# A Nanobody Against a Monooxygenase: Seventeen Replacements at One Interface

The target is an antibiotic biosynthesis monooxygenase from Microbacteriaceae, possibly a single domain of a longer protein. The binder is a nanobody, a single antibody domain that reaches its target mainly through three loops, CDR1, CDR2 and CDR3.

Target sequence: MIVITGGVAVSPDEVAAISAAAADFAAECRKEAGNIDYRLSWDISEPNRIVLNEAWDDVPSYDLHTTQPHVAAWTTLIAAASLEAPAFTKYTATPYTP

Starting binder sequence: EVQLVESGGGTVQPGGSLRLSCEVSGTDIDQYIVGWDRQAPGKQRELVATIITKHRIEYADSVKGRFAISRDKDKNTVYLEMNNLKPEDTAVYYCDVEPFLLPGDPDSRSWGQGTQVTVSS

The predicted pose of the binder on its target:
């Protein structure tokens, strides 16, 4: 499975508007084929940093996700609010089962 | 498919000015980190200027204060205003775009064909 973690700092005055749009966007992502989970959160220690955690069945499912219209719309919104380039790390992962 | 067309290059004397344009088609540039790179003969390609966000624009130290990057959403175009040009600015200049949510992936970047800038007496 593919796991992506990361985030970006946004303008503090955009946090409320971003929160509403982020909730709708994450819900739409969780409906996509091959999505395991898609979560957007605010960092408690840095309240204007939006944090992303997502998981996908495989590379093709993730690649298809990156082409969706709701991803393009979200990208436009978050790019306009961001103070920096986002930083993401992608993992090929297997669930840990002790 | 994202396509990039650079223009505005040419030959100028030292101290001269040029304005480069990059017309982007197939996408909306507001979804991208946009920039200009350059490559002189026998040199490695180097970053010149980048609009990461409207709040963060970065320049190479060698061009800071002389070059200005901008973009026009309505024309879907990226510009590089180059002033006080020096012989060391001679290079092929490339426009580049990188999806905002896929930064650092070399396969996600798109490059134009380049436009030649020559600064000579």
């Amino acid at each position: 499975m593919i796991v992506i973690t990361g985030g970006v700092a946004v303008s503090p005055d955009e946090v409320a508007a971003i929160s509403a749009a982020a909730a709708d966007f994450a819900a739409e992502c969780r409906k996509e084929a091959g999505n395991i989970d898609y979560r957007l959160s605010w960092d408690i220690s840095e309240p204007n940093r939006i944090v992303l955690n997502e998981a996908w069945d495989d590379v093709p499912s993730y690649d298809l996700h990156t082409t969706q219209p709701h991803v393009a719309a979200w990208t436009t919104l978050i790019a306009a609010a961001s103070l920096e380039a986002p930083a993401f790390t992608k993992y090929t992962a297997t669930p840990y089962t002790p | 498919e994202v396509q990039l067309v650079e223009s505005g290059g040419g030959t100028v004397q030292p101290g001269g000015s040029l304005r480069l344009s990059c017309e982007v088609s197939g996408t909306d540039i507001d979804q991208y980190i946009v920039g200009w790179d350059r490559q002189a003969p026998g040199k490695q390609r180097e970053l010149v200027a980048t609009i990461i966000t409207k709040h963060r624009i970065e320049y190479a130290d060698s061009v800071k204060g002389r070059f200005a990057i901008s973009r026009d959403k309505d024309k879907n175009t990226v510009y590089l205003e180059m002033n006080n040009l020096k012989p060391e600015d001679t290079a092929v200049y490339y426009c580049d775009v990188e999806p905002f949510l896929l930064p650092g992936d070399p396969d996600s970047r798109s490059w134009g064909q380049g436009t030649q800038v020559t600064v000579s007496s």

Residues are counted sequentially along each chain, not by an antibody numbering scheme. Structures and outcomes alike are computed, not measured: they are a model's estimate of binding, and whether any of these designs binds in reality is unknown.

The site on the target combines a helix, the loop that follows it and a neighbouring strand. In the starting model, Gln31 in the binder's CDR1 lies against the target's Ala72 and Thr75 on the helix. In CDR2, Ile52 rests on the target's Glu84 and Ala85, Thr53 hydrogen-bonds through its side chain to the backbone of the target's Ser82, and His55 reaches the target's Ser11 and Leu83. In CDR3, Phe100 sits among the target's Ile78, Ala79, Ser82 and Pro86, Leu101 meets its Thr75, Ile78 and Phe88, and Pro103 touches its Pro86.

Each trial makes one replacement in the best design so far, called the baseline. A replacement is carried forward only if it is predicted to improve on that baseline.

## Trial 1: D30E

Asp30, in the binder's CDR1, makes only slight contact with the target's Thr76 and Ala79. D30E lengthens the side chain and keeps its negative charge. Taken alone, the D30E variant is predicted to bind the target about as tightly as the baseline, which stays unchanged. Glu30 grazes the same two residues, and so light a contact probably leaves little to gain or lose.

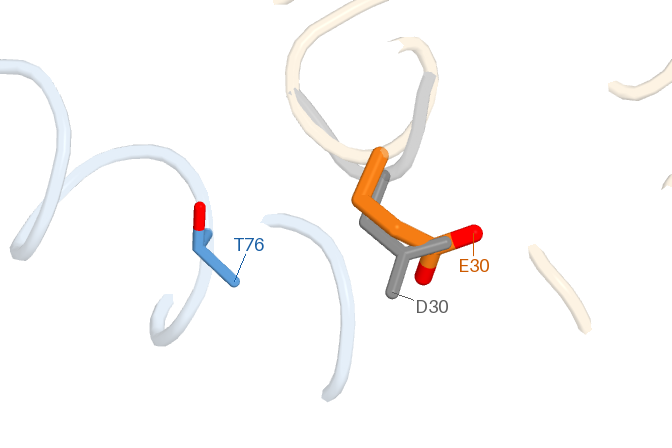
D30E in the binder's CDR1, near the target's Thr76, with the old side chain in gray, the new one in orange and the target's residues in blue. Dashes in these pictures mark polar contacts in a single prediction; some don't hold up in repeat predictions, and the text doesn't count them.

## Trial 2: R56K

Arg56, in CDR2, lightly touches the target's Leu83 and Glu84. R56K exchanges one positively charged side chain for another. If R56K is introduced into the binder, predicted binding stays about the same, and the baseline keeps Arg56. Lys56 settles more firmly against the target's Glu84 but loses Leu83. The retained positive charge, suited to an acidic neighbour, may explain the small effect.

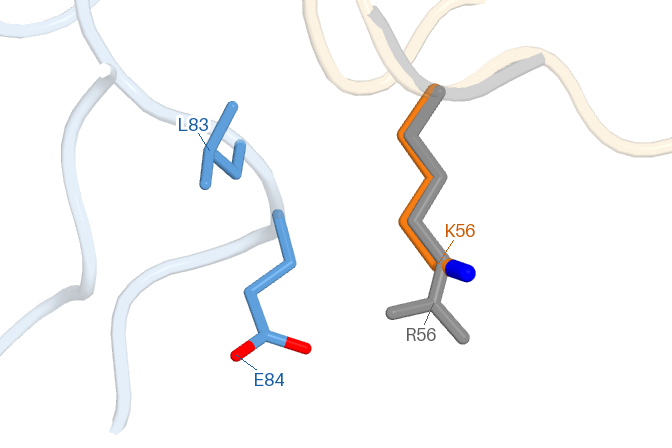
R56K in the binder's CDR2, beside the target's Leu83 and Glu84.

## Trial 3: K54V

Lys54, also in CDR2, just reaches the target's Ala80. K54V replaces a long, charged side chain with a short, nonpolar one. Predicted annotation for K54V: affinity-neutral against the baseline, which is retained. Val54 has the same faint contact with Ala80, so the lysine's charge seems to matter little here.

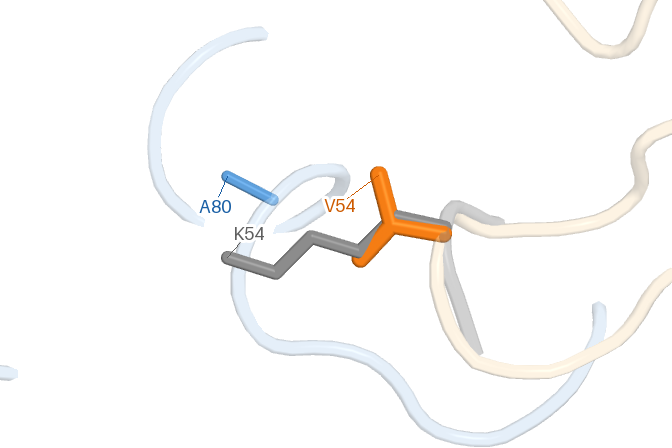
K54V in the binder's CDR2, near the target's Ala80.

## Trial 4: D30A

The baseline still carries Asp30, with its slight contacts to the target's Thr76 and Ala79. D30A removes both the charge and most of the side chain. Introducing D30A into the binder leaves its predicted affinity for the target roughly unchanged, and Asp30 stays. Ala30 grazes the same pair of residues. Together with D30E, this suggests that neither charge nor length counts for much at this position.

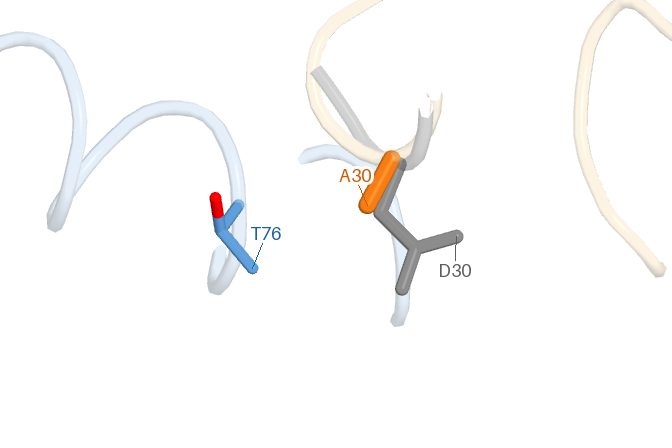
D30A in the binder's CDR1, near the target's Thr76.

## Trial 5: I52L

Ile52, in CDR2, lies against the target's Glu84 and Ala85. I52L keeps the side chain nonpolar and equal in size, but moves its branch one carbon further from the backbone. Entry note: the I52L variant is predicted to bind the target far less tightly than the baseline, and it is dropped. The model finds no dependable placement for it, so its contacts cannot be read. Since size and polarity hardly change, the side chain's shape is the likelier cause.

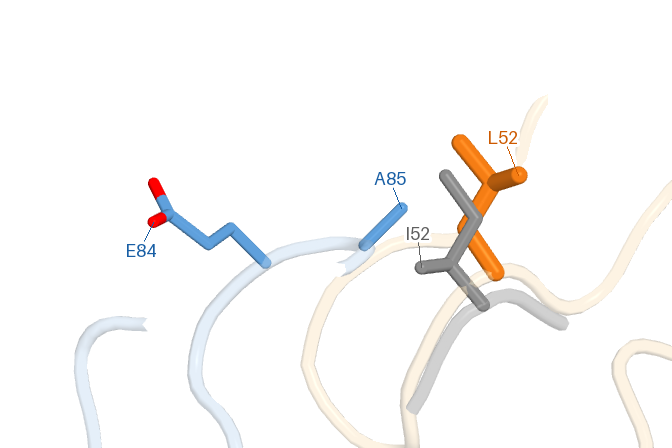
I52L in the binder's CDR2, facing the target's Glu84 and Ala85.

## Trial 6: H55Y

His55, in CDR2, hydrogen-bonds to the target's Ser11 and rests on its Leu83. H55Y puts a larger aromatic side chain in its place. Taken alone, the H55Y variant is predicted to bind the target more tightly than the baseline, so Tyr55 is carried forward. The hydrogen bond to Ser11 is no longer seen, but Tyr55 lies against the target's Ser11, Ala81 and Leu83. The broader contact of a bigger ring may outweigh the lost bond.

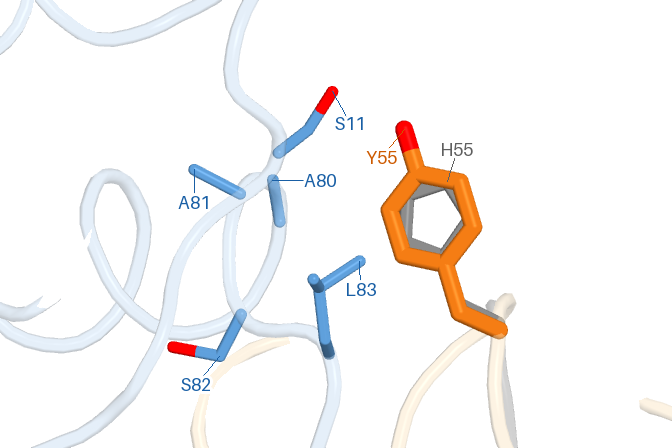
H55Y in the binder's CDR2, among the target's Ser11, Ala80, Ala81, Ser82 and Leu83.

## Trial 7: T53I

Thr53, in CDR2, hydrogen-bonds through its side chain to the backbone of the target's Ser82 and also rests on Ser82 and Glu84. T53I swaps the hydroxyl-bearing side chain for a purely hydrocarbon one. If T53I is introduced into the binder, binding is predicted to weaken greatly, and Thr53 stays. No trustworthy docked arrangement emerges. Isoleucine's side chain cannot form a hydrogen bond, which probably contributes to the loss.

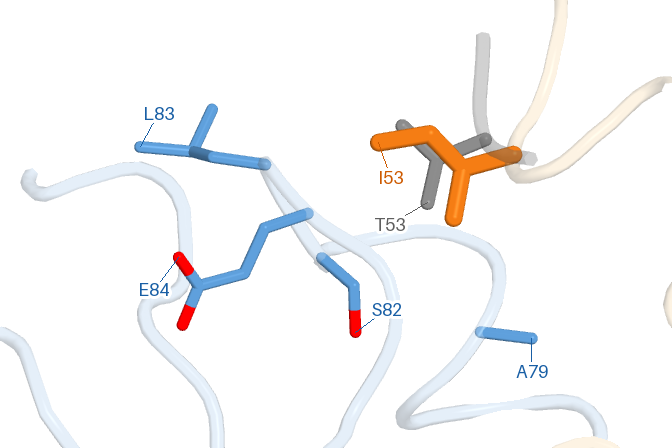
T53I in the binder's CDR2, near the target's Ala79, Ser82, Leu83 and Glu84.

## Trial 8: T53G

The same threonine, with the same contacts to the target's Ser82 and Glu84, is now cut back to glycine, which has no side chain beyond a hydrogen. Predicted annotation for T53G: affinity-reducing against the baseline, plainly though not drastically, so Thr53 remains. Gly53 only brushes the target's Ala79 and Ala80. Elsewhere, the binder's Ile33 comes to rest on the target's Ala85, while Lys54 forms a salt bridge with its Glu14 and a backbone-to-backbone hydrogen bond with its Ala80. These gains do not appear to make up for the missing threonine hydroxyl, which isoleucine lacks too.

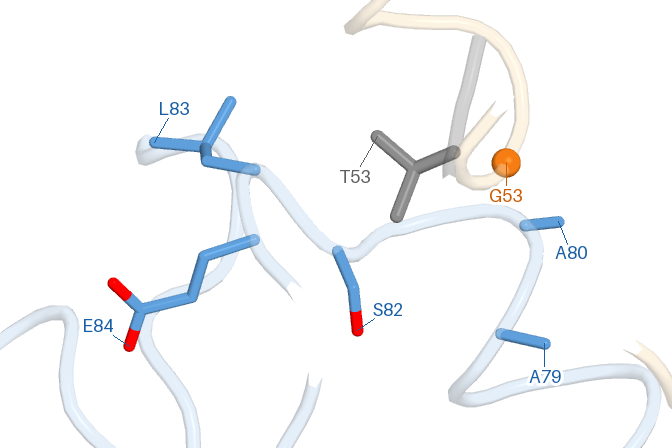
T53G in the binder's CDR2, near the target's Ala79, Ala80, Ser82, Leu83 and Glu84.

## Trial 9: F100G

Phe100, in CDR3, sits among the target's Ile78, Ala79, Ser82 and Pro86. F100G removes the whole aromatic side chain. Introducing F100G into the binder sharply decreases its predicted affinity for the target, and Phe100 is kept. The model offers no reliable pose. Losing a large nonpolar surface from a largely nonpolar patch is a likely reason.

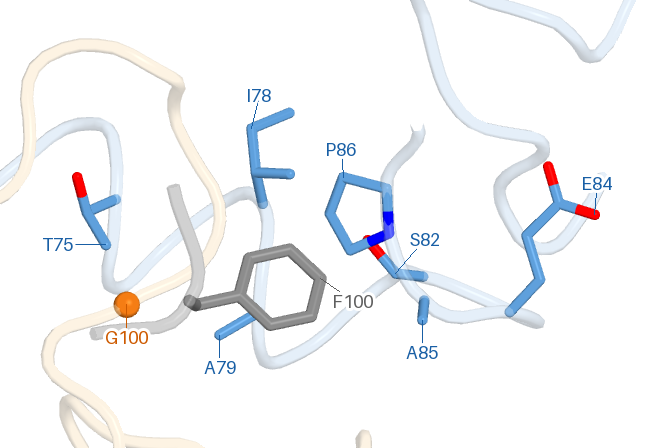
F100G in the binder's CDR3, facing the target's Thr75, Ile78, Ala79, Ser82, Glu84, Ala85 and Pro86.

## Trial 10: Y55I

Tyr55, brought in by H55Y, lies against the target's Ser11, Ala81 and Leu83. Y55I keeps a nonpolar side chain but gives up the ring. Entry note: the Y55I variant is predicted to bind the target far less tightly than the baseline, so Tyr55 stays. Ile55 only skims Leu83. New contacts do form elsewhere: the binder's Thr53 with the target's Leu83, Lys54 with its Ala80, and a salt bridge from Asp105 to its Lys90. They seem unable to replace the reach of an aromatic side chain at position 55.

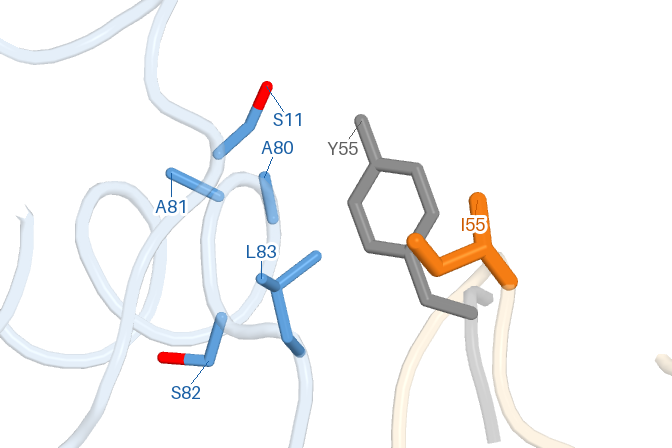
Y55I in the binder's CDR2, among the target's Ser11, Ala80, Ala81, Ser82 and Leu83.

## Trial 11: I52N

Ile52 still rests on the target's Glu84 and Ala85. I52N introduces a polar amide. Taken alone, the I52N variant is predicted to bind the target far less tightly than the baseline, which keeps Ile52. Again, no contacts can be read with confidence. Asparagine lacks isoleucine's branched hydrocarbon surface, and that may be what this position needs.

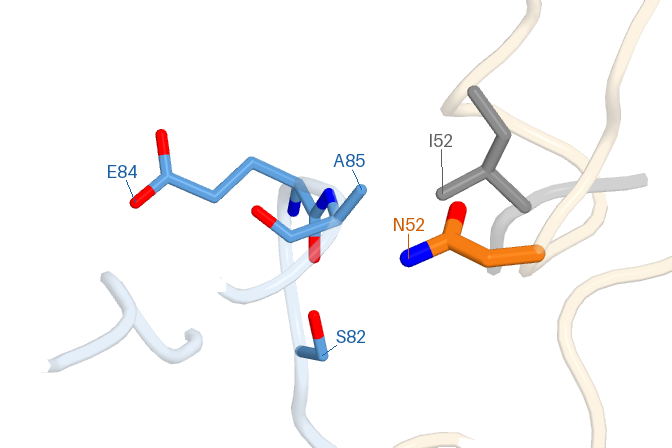
I52N in the binder's CDR2, near the target's Ser82, Glu84 and Ala85.

## Trial 12: L101M

Leu101, in CDR3, now contacts the target's Thr75 and Phe88. L101M exchanges it for a more flexible, unbranched nonpolar side chain. If L101M is introduced into the binder, predicted binding stays about the same, and Leu101 is retained. Met101 meets the same two residues, consistent with a need for nonpolar contact that either side chain can meet.

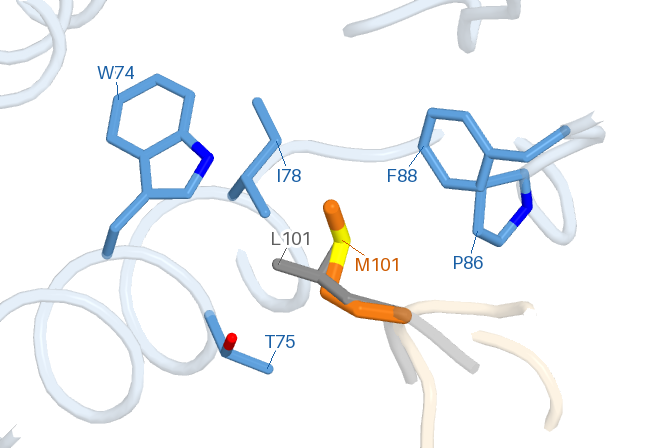
L101M in the binder's CDR3, near the target's Trp74, Thr75, Ile78, Pro86 and Phe88.

## Trial 13: P99D

Pro99, in CDR3, has no lasting contact with the target. P99D replaces this rigid residue with a negatively charged one. Predicted annotation for P99D: affinity-enhancing against the baseline, so Asp99 is carried forward. Asp99 itself only grazes the target's Thr75. Nearby, the binder's Phe100 gains contact with the target's Ala85, and Asp105 forms a salt bridge with its Lys90. The benefit may therefore be indirect, through a resettled loop, though the contacts do not prove it.

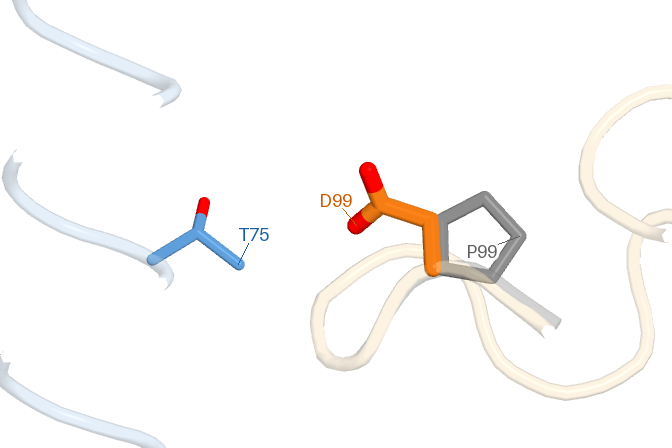
P99D in the binder's CDR3, near the target's Thr75.

## Trial 14: I52V

Ile52 contacts the target's Glu84 and Ala85. I52V shortens the side chain by one carbon and keeps the branch next to the backbone. Introducing I52V into the binder leaves its predicted affinity for the target about unchanged, and Ile52 stays. Val52 holds Ala85 but not Glu84, and the salt bridge between the binder's Asp105 and the target's Lys90 disappears. The branch shared by valine and isoleucine, which leucine carries further out, may be the feature that matters.

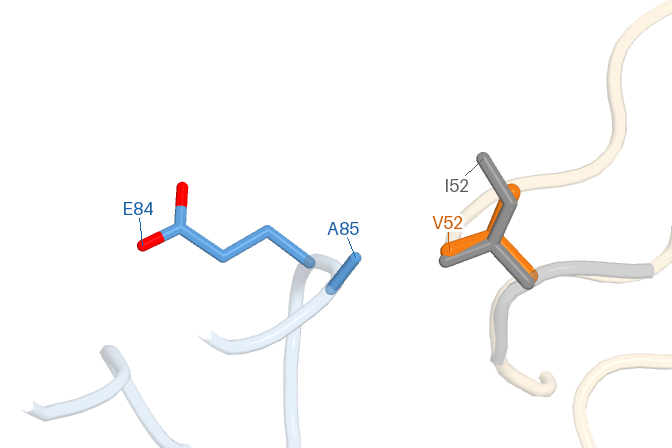
I52V in the binder's CDR2, facing the target's Glu84 and Ala85.

## Trial 15: L102R

Leu102, in CDR3, rests on the target's Thr66. L102R replaces a nonpolar side chain with a longer, positively charged one. Entry note: the L102R variant is predicted to bind the target more tightly than the baseline, and Arg102 is carried forward. Arg102 also rests on Thr66, with no other contact gained, so the listed contacts do not explain the improvement.

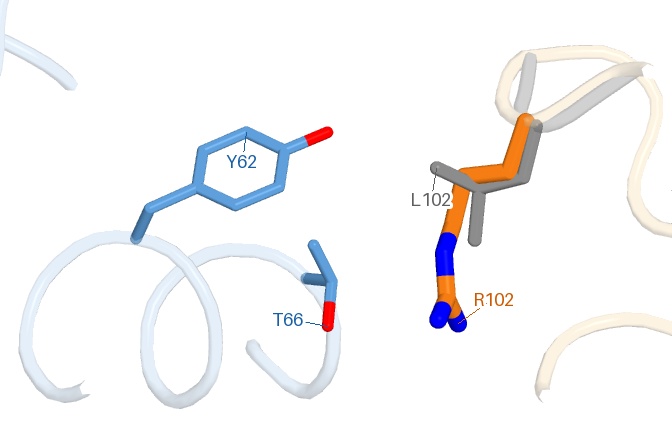
L102R in the binder's CDR3, near the target's Tyr62 and Thr66.

## Trial 16: F100S

Phe100 now touches the target's Ile78, Ala79, Ser82, Ala85 and Pro86. F100S puts a small, polar side chain in its place. Taken alone, the F100S variant is predicted to bind the target far less tightly than the baseline, so Phe100 stays. No dependable pose is found. Like glycine, serine cannot supply the broad nonpolar surface of the ring.

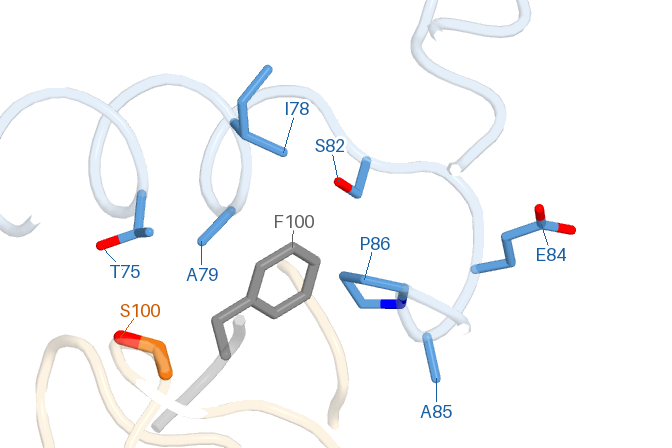
F100S in the binder's CDR3, facing the target's Thr75, Ile78, Ala79, Ser82, Glu84, Ala85 and Pro86.

## Trial 17: I33V

Ile33, in CDR1, lightly touches the target's Ala85. I33V trims one carbon from the side chain. If I33V is introduced into the binder, predicted binding stays about the same, and the baseline keeps Ile33. Val33 has no steady contact with the target, which suggests that the original touch adds little.

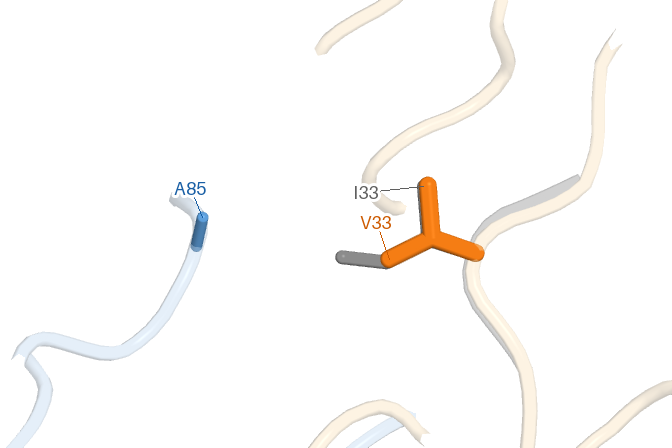
I33V in the binder's CDR1, near the target's Ala85.

## The final design

The overall best design carries H55Y, P99D and L102R, and is predicted to bind far more tightly than the start. Its modelled interface is confident, and the salt bridge between the binder's Asp105 and the target's Lys90 is present.

Final binder sequence: EVQLVESGGGTVQPGGSLRLSCEVSGTDIDQYIVGWDRQAPGKQRELVATIITKYRIEYADSVKGRFAISRDKDKNTVYLEMNNLKPEDTAVYYCDVEDFLRPGDPDSRSWGQGTQVTVSS

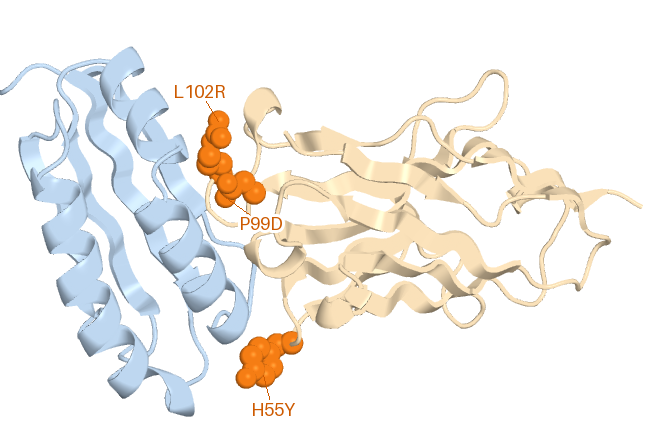
The whole final complex, with the target in pale blue, the binder in pale orange and the side chains that differ from the start shown as orange spheres.

## What this target wants from a binder

The predictions favor a binder that fits closely over the target's helix and the loop after it. Position 100 appears to need a large nonpolar side chain against the target's Ile78, Ala79, Ala85 and Pro86; glycine and serine both fail badly in the model, though no other aromatic residue is tried. Position 52 favors isoleucine or valine, branched close to the backbone, over leucine or asparagine.

Position 53 favors threonine, whose side chain hydrogen-bonds to the backbone of the target's Ser82; losing that hydroxyl is costly with either replacement. Position 55 favors tyrosine, beside the target's Ser11 and Leu83, over histidine and, by a wide margin, isoleucine. At position 101, leucine and methionine serve equally well, and nothing polar is tested.

Aspartate at 99 and arginine at 102 are both favored, but for reasons the contacts leave open. The salt bridge to the target's Lys90 is a doubtful guide: it appears in a much weaker variant and vanishes from one that holds level. Positions 30, 33, 54 and 56 tolerate the replacements tried, so they are places to adjust other properties. What the predictions advise against is stripping the ring from 100 or 55, the hydroxyl from 53, or the close-branched side chain from 52.